User: A phenylalanine sits on a helix in the site I want to bind, on a type II toxin-antitoxin system VapC family toxin from Streptomycetaceae.

The target: MSLYYMDTCALLKFVQQEAETQALRSWRAGLGVDGRLVTSQLAGVEISRTFRRAGVDRQRVPFLVGNTLTGTDQIILSDDVLARAAGFEVQRLGTLDAIHLATAAPLHRELDGFVTYDKELTDALTALGLPHLAPA

The starting 84-residue minibinder: KIRMMIDLDEFTGNIILGVMDEDGKFYKFPVDDEDIDLSELSPDLQKAARKFVKIYREKYPDKPYLLAEVDIDEDGNPTITILQ

The predicted pose of the binder on its target:
Amino acid sequence: MSLYYMDTCALLKFVQQEAETQALRSWRAGLGVDGRLVTSQLAGVEISRTFRRAGVDRQRVPFLVGNTLTGTDQIILSDDVLARAAGFEVQRLGTLDAIHLATAAPLHRELDGFVTYDKELTDALTALGLPHLAPA
Amino acid sequence: KIRMMIDLDEFTGNIILGVMDEDGKFYKFPVDDEDIDLSELSPDLQKAARKFVKIYREKYPDKPYLLAEVDIDEDGNPTITILQ
């Protein structure tokens, strides 16, 4: 069984960006039924706001969020995650990325990869010794 | 309220049925063939979903997406209201 953490930008590539979308979808299909995807509860908020800022009809947005998140389990945005995110000393790491990293960090022994296309987050993952990839 | 949406997955060309239950839980079903596996849904929701897919195919097949509200009565009979 494999376990992958998805940041929000990676999740959105399943439904928005053609160039990486095909590679990402092929990668996901290659995991089969034994692959598990997880993300933060924060991702639902980020995805919803992305669609709303793009002008998507408000009644449609919850369905697009659901479509984007289907097949990915959401880890609760707990007090422990928030405290860990607040404590990261990676100065160039933004708050939302810190929350994703804090959500994934306790999984380091089980995690086969953290999927992200963000340079600052990739640098932080490397520094923490967390496996990461960007299917393309 | 229970809501449903049919949308085109532009990368596969397949139709996707989305169901949002009263608790806000989302279910996604690929609609490749006439025989959709709806086993995750309650029997009443399965009946409503099949009716909604039929309405889409018969009356709105050229629409890129279709949104509906679903009311299920005490006998389990669905009423589908198309949202425009």

Model: That is target Phe63, which meets the binder's strands. Every structure and outcome here is a computed prediction, not a measurement. Each round mutates the parent sequence, the best binder so far.

User: Binder Arg3 rests against target Phe63. Is R3S likely to harm binding?

Model: No, it is likely neutral, and the parent stays. Serine only grazes Phe63, suggesting that this contact is dispensable.

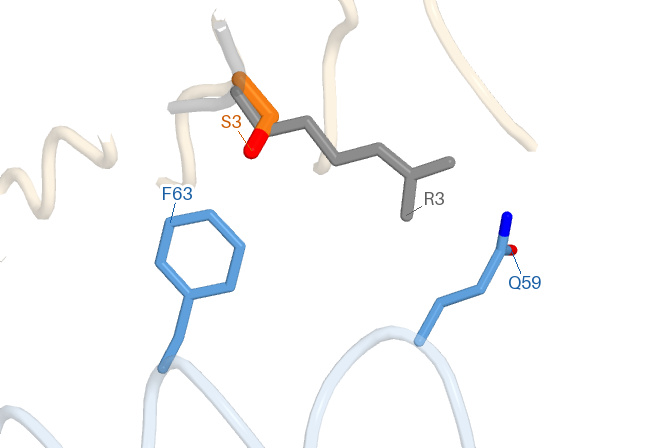
R3S near target Gln59 and Phe63, with the old side chain gray, the new one orange and target residues blue. These views use one predicted model apiece and draw its polar contacts as dashes; the description keeps to bonds found in a majority of the models.

User: Binder Met4 grazes target Phe63, Met5 meets Arg60 and Phe63, and Tyr65 meets Arg60. Does M4Y+M5L+Y65I give better affinity?

Model: No, predicted affinity is far poorer. No reliable bound arrangement emerges, so contacts cannot identify the culprit.

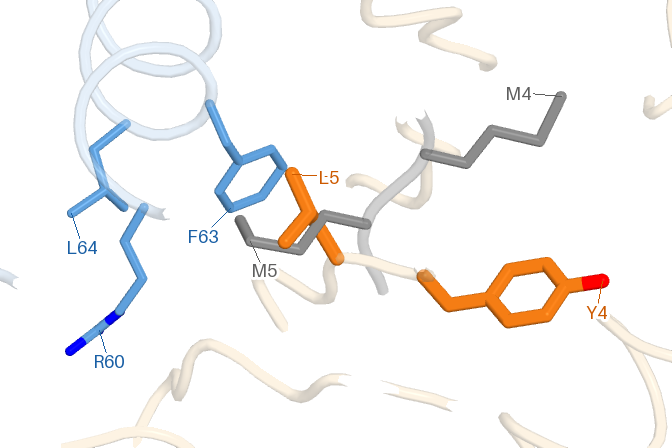
M5L and M4Y beside target Arg60, Phe63 and Leu64.

User: Binder loop residue Phe11 touches target Thr21 and Arg25, while Phe26, on strand 3, covers Phe63, Gly66 and Asn67. Is F11V+F26Y an upgrade?

Model: Yes, a predicted upgrade, and it becomes the parent sequence. Both positions keep their partners, and Val11 adds target Val15 and Gln16. A smaller side chain may let the loop settle closer, while tyrosine's hydroxyl may suit the polar surroundings. Either could be responsible.

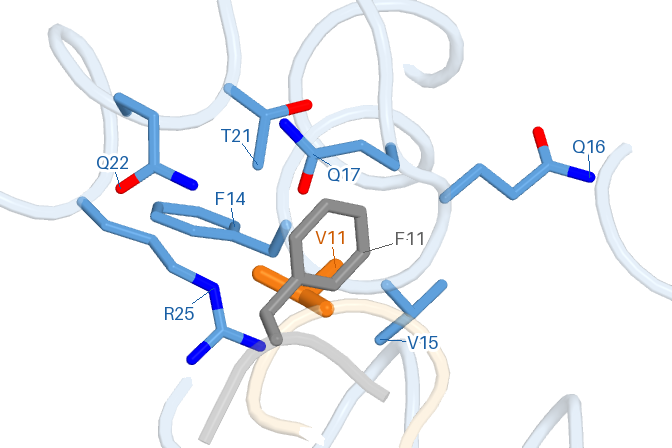
F11V among target Val15, Gln16, Thr21 and Arg25.

User: Binder Arg3, Tyr26 and Leu67 all touch target Phe63, with Leu67 also reaching Gln59. Is binding worse or better with R3K+Y26R+L67V?

Model: Much worse in the prediction, with no dependable placement. Losing a ring and shortening leucine may strip away too much hydrophobic cover.

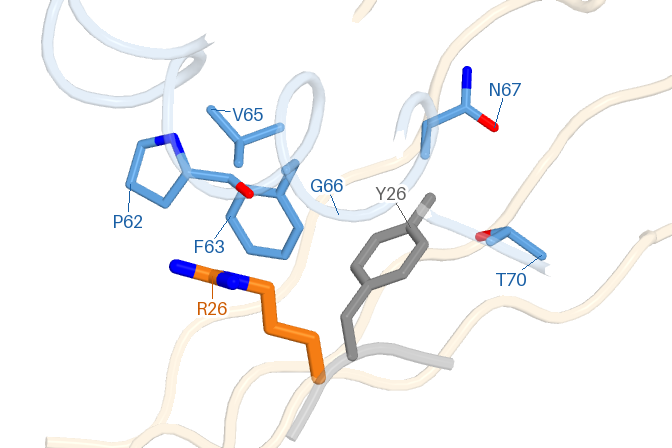
Y26R near target Phe63, Gly66 and Asn67.

User: Binder Met5 meets target Arg60 and Phe63, Val11 lies between Val15 and Arg25, and Lys28 hydrogen-bonds to Asn67 and touches Thr70. What happens with M5L+V11A+K28R?

Model: Binding probably deteriorates. Leu5 keeps its partners and Arg28 the hydrogen bond, though with less packing on target Asn67. Ala11 reaches only target Arg25 and may be too small, but its effect is not isolated.

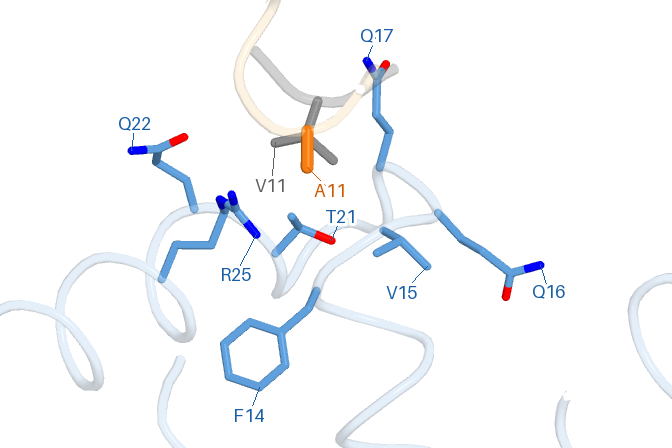
V11A among target Val15, Gln16, Thr21 and Arg25.

User: Binder Asp7 forms a salt bridge with target Arg60, Glu10 hydrogen-bonds to Gln17's backbone, and Tyr26 covers Phe63. Does binding get worse or better with D7E+E10I+Y26M?

Model: Far worse, most likely. The binder finds no convincing position, perhaps because several anchors change together.

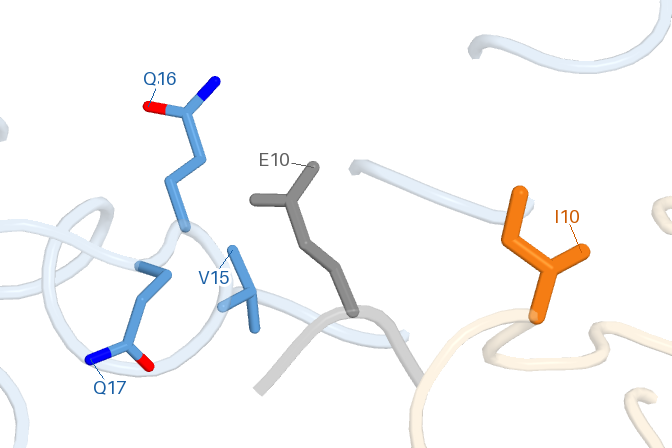
E10I, overlaid on the parent's pose, near target Val15, Gln16 and Gln17.

User: Binder Val11 nestles by target Val15 and Arg25, Ile16 brushes Asn67, and Leu67 meets Gln59 and Phe63. Is V11S+I16L+L67M likely to be harmful?

Model: Yes, likely very harmful. The complex is too uncertain to read, though polar serine and flexible methionine might both loosen the packing.

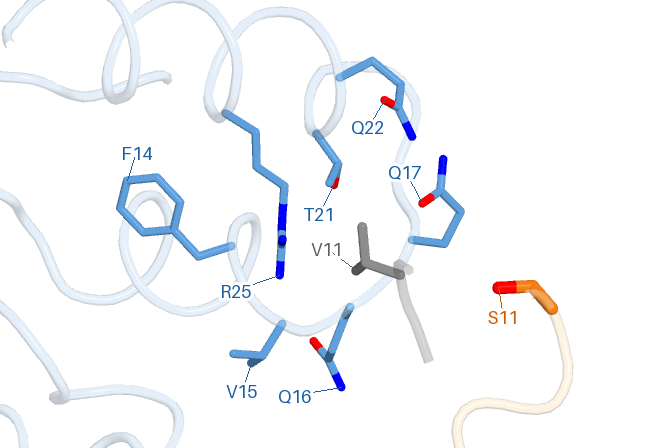
V11S, overlaid on the parent's pose, near target Val15, Thr21 and Arg25.

User: Binder Leu8, on strand 1, has no lasting target contact. Does L8I give better affinity?

Model: Yes, better predicted affinity, so it is carried forward. Ile8 also lacks a steady partner, but binder Tyr65 gains a hydrogen bond to target Asp57. Isoleucine's beta branching suits strands and may adjust the sheet indirectly.

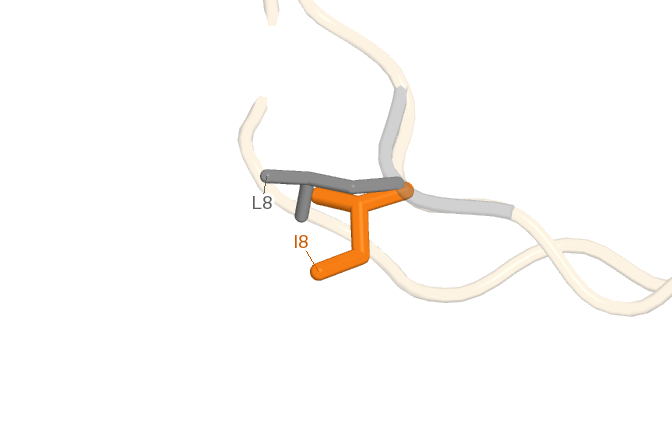
L8I, with no target residue close enough to draw.

User: Binder Glu10 now only skims target Val15, Gln16 and Gln17, while Tyr26 still covers Phe63. Is E10P+Y26F an upgrade?

Model: No, a predicted downgrade. Phe26 keeps the ring's contacts, and Pro10 gains packing on target Val15 and a backbone hydrogen bond to Arg25. However, binder Asp9 loses its salt bridge to Arg25, and Val11 leaves target Val15 and Gln16. Proline may distort the loop, though the missing hydroxyl could also matter.

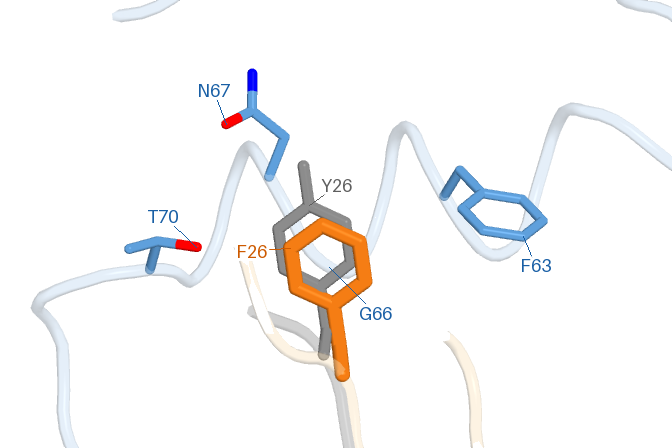
Y26F beside target Phe63, Gly66 and Asn67.

User: Given binder Glu10's faint contact with that target loop, is binding worse or better with E10I alone?

Model: Far worse, as modelled. Ile10 still brushes target Val15 and Gln17, so contacts do not explain the drop. Glutamate's charge or backbone preferences may matter.

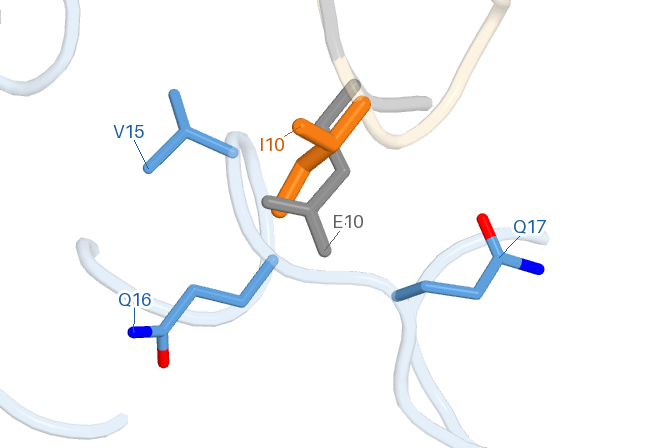
E10I near target Val15, Gln16 and Gln17.

User: Binder Arg3 touches target Phe63, Lys28 meets Asn67 and Thr70, and loop residue Asp33 has no regular partner. What happens with R3H+K28R+D33G?

Model: Binding probably deteriorates. His3 retains target Phe63, while Arg28 keeps the hydrogen bond to Asn67 but loses packing there. Glycine might also loosen its loop, so blame is unclear.

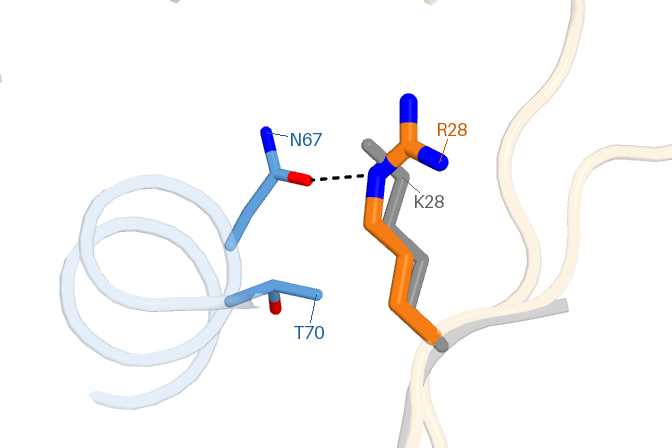
K28R beside target Asn67 and Thr70.

User: Binder Met20, on strand 2, lies against target Pro62 and Phe63, and binder Arg3 and Tyr26 share that ring. Does R3L+M20E+Y26F make binding worse or better?

Model: Much worse, most likely, with no trustworthy docking. Burying glutamate's charge against nonpolar side chains is a plausible cause.

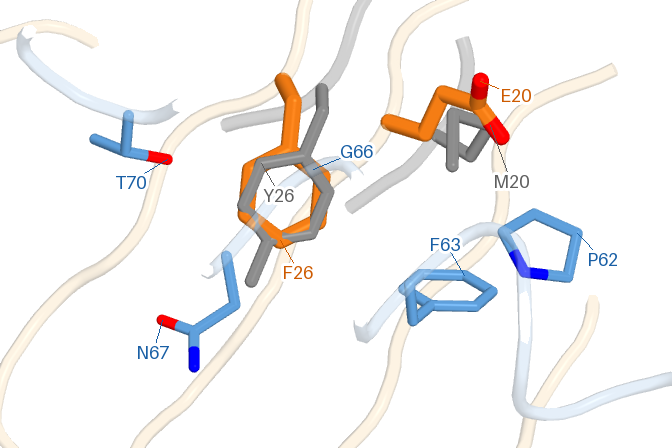
Y26F and M20E near target Pro62, Phe63 and Asn67.

User: Binder Pro30, on strand 3, makes no consistent target contact. Is P30I likely to be harmful?

Model: No, likely neutral, and the parent stays. Ile30 gains no partner. Binder Val11 loses target Val15, Gln16 and Thr21, suggesting that those contacts are not essential.

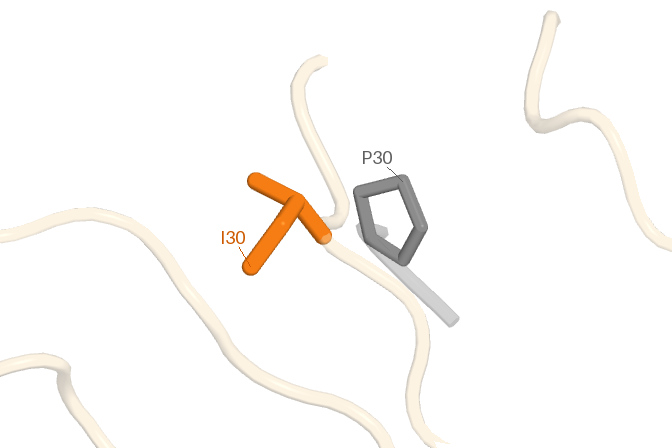
P30I, with no target residue near enough to show.

User: Binder Arg3 and Met20 both meet target Phe63, while Pro30 sits apart. Does R3H+M20I+P30I give better affinity?

Model: Yes, better computed affinity, making this the parent sequence. His3 touches target Phe63 and Ile20 meets Pro62 and Phe63, although binder Val11 loses Val15 and Gln16. The stiffer Ile20 may fit better, but this round cannot separate the mutations.

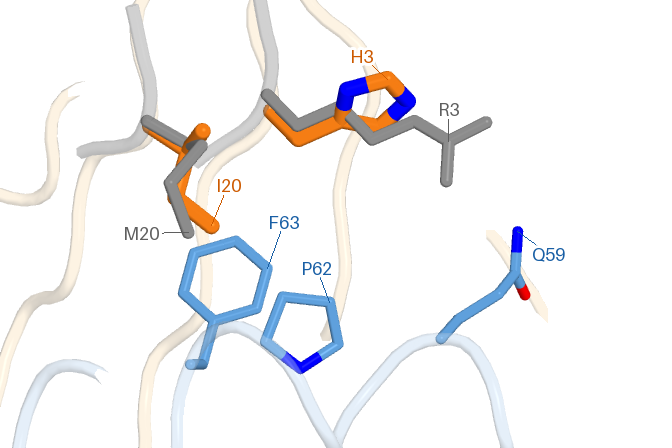
M20I and R3H around target Gln59, Pro62 and Phe63.

User: Binder Lys28 meets target Asn67 and Thr70, while Tyr56 in the binder's helix and Ile72 on strand 4 lack steady partners. Is K28R+Y56K+I72L an upgrade?

Model: No, a predicted sideways move, which is not kept. Arg28 preserves the hydrogen bond. Binder Asp9 trades its salt bridge with target Arg25 for a hydrogen bond to Asn67, and Val11 regains target Val15 and Gln16. These shifts may cancel.

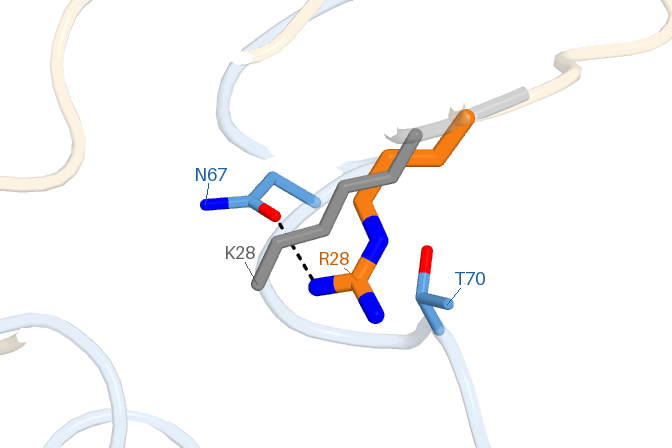
K28R next to target Asn67 and Thr70.

User: Binder Tyr26 covers target Phe63, Gly66 and Asn67, and binder Tyr65 leans on Arg60. Is binding worse or better with Y26N+Y65E?

Model: It is expected to be far worse, with no credible complex. Glutamate could attract arginine, but that apparently cannot replace two broad aromatic surfaces.

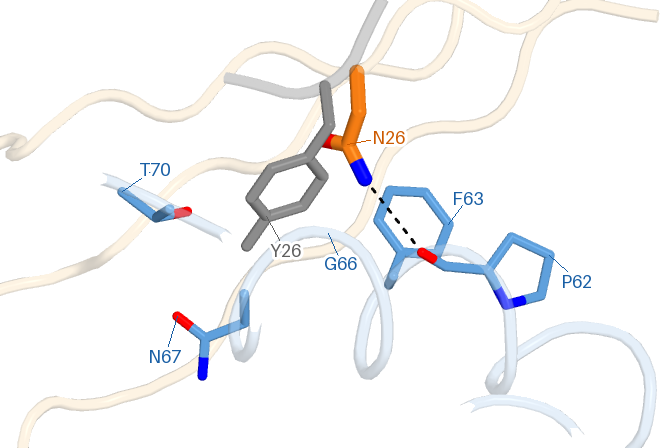
Y26N near target Phe63, Gly66 and Asn67.

User: Which design comes out best?

Model: The one carrying R3H+L8I+F11V+M20I+F26Y+P30I, predicted to bind far better than the start.

Its sequence: KIHMMIDIDEVTGNIILGVIDEDGKYYKFIVDDEDIDLSELSPDLQKAARKFVKIYREKYPDKPYLLAEVDIDEDGNPTITILQ

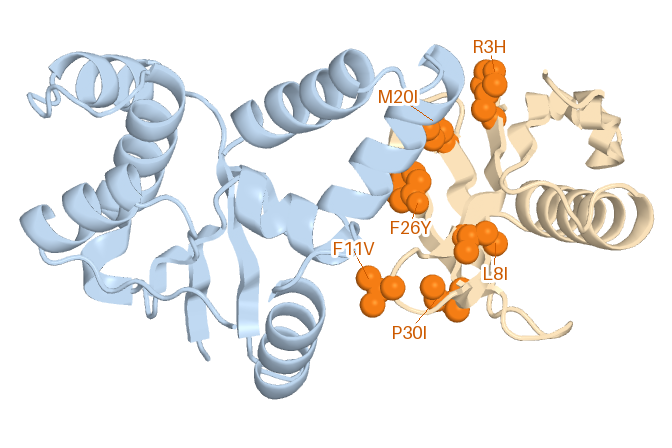
The whole complex, with the target pale blue, the binder pale orange and mutated side chains as orange spheres.

User: What does this target want from a binder?

Model: The predictions favor a largely hydrophobic cradle around target Phe63, built from binder Met5, Ile20, Tyr26 and Leu67, with position 3 more forgiving. Polar contacts flank it: binder Asp7 and Asp9 pair with target Arg60 and Arg25, binder Tyr65 rests on Arg60, and binder Lys28 hydrogen-bonds to target Asn67. They also favor Ile8 in the binder's sheet and Glu10 in its loop, with valine working at position 11.

The clearest thing to avoid is isoleucine at position 10. Designs with glutamate at 20, no aromatic ring at 26 or 65, or alanine or serine at 11 also fare poorly in the predictions, though always alongside other mutations.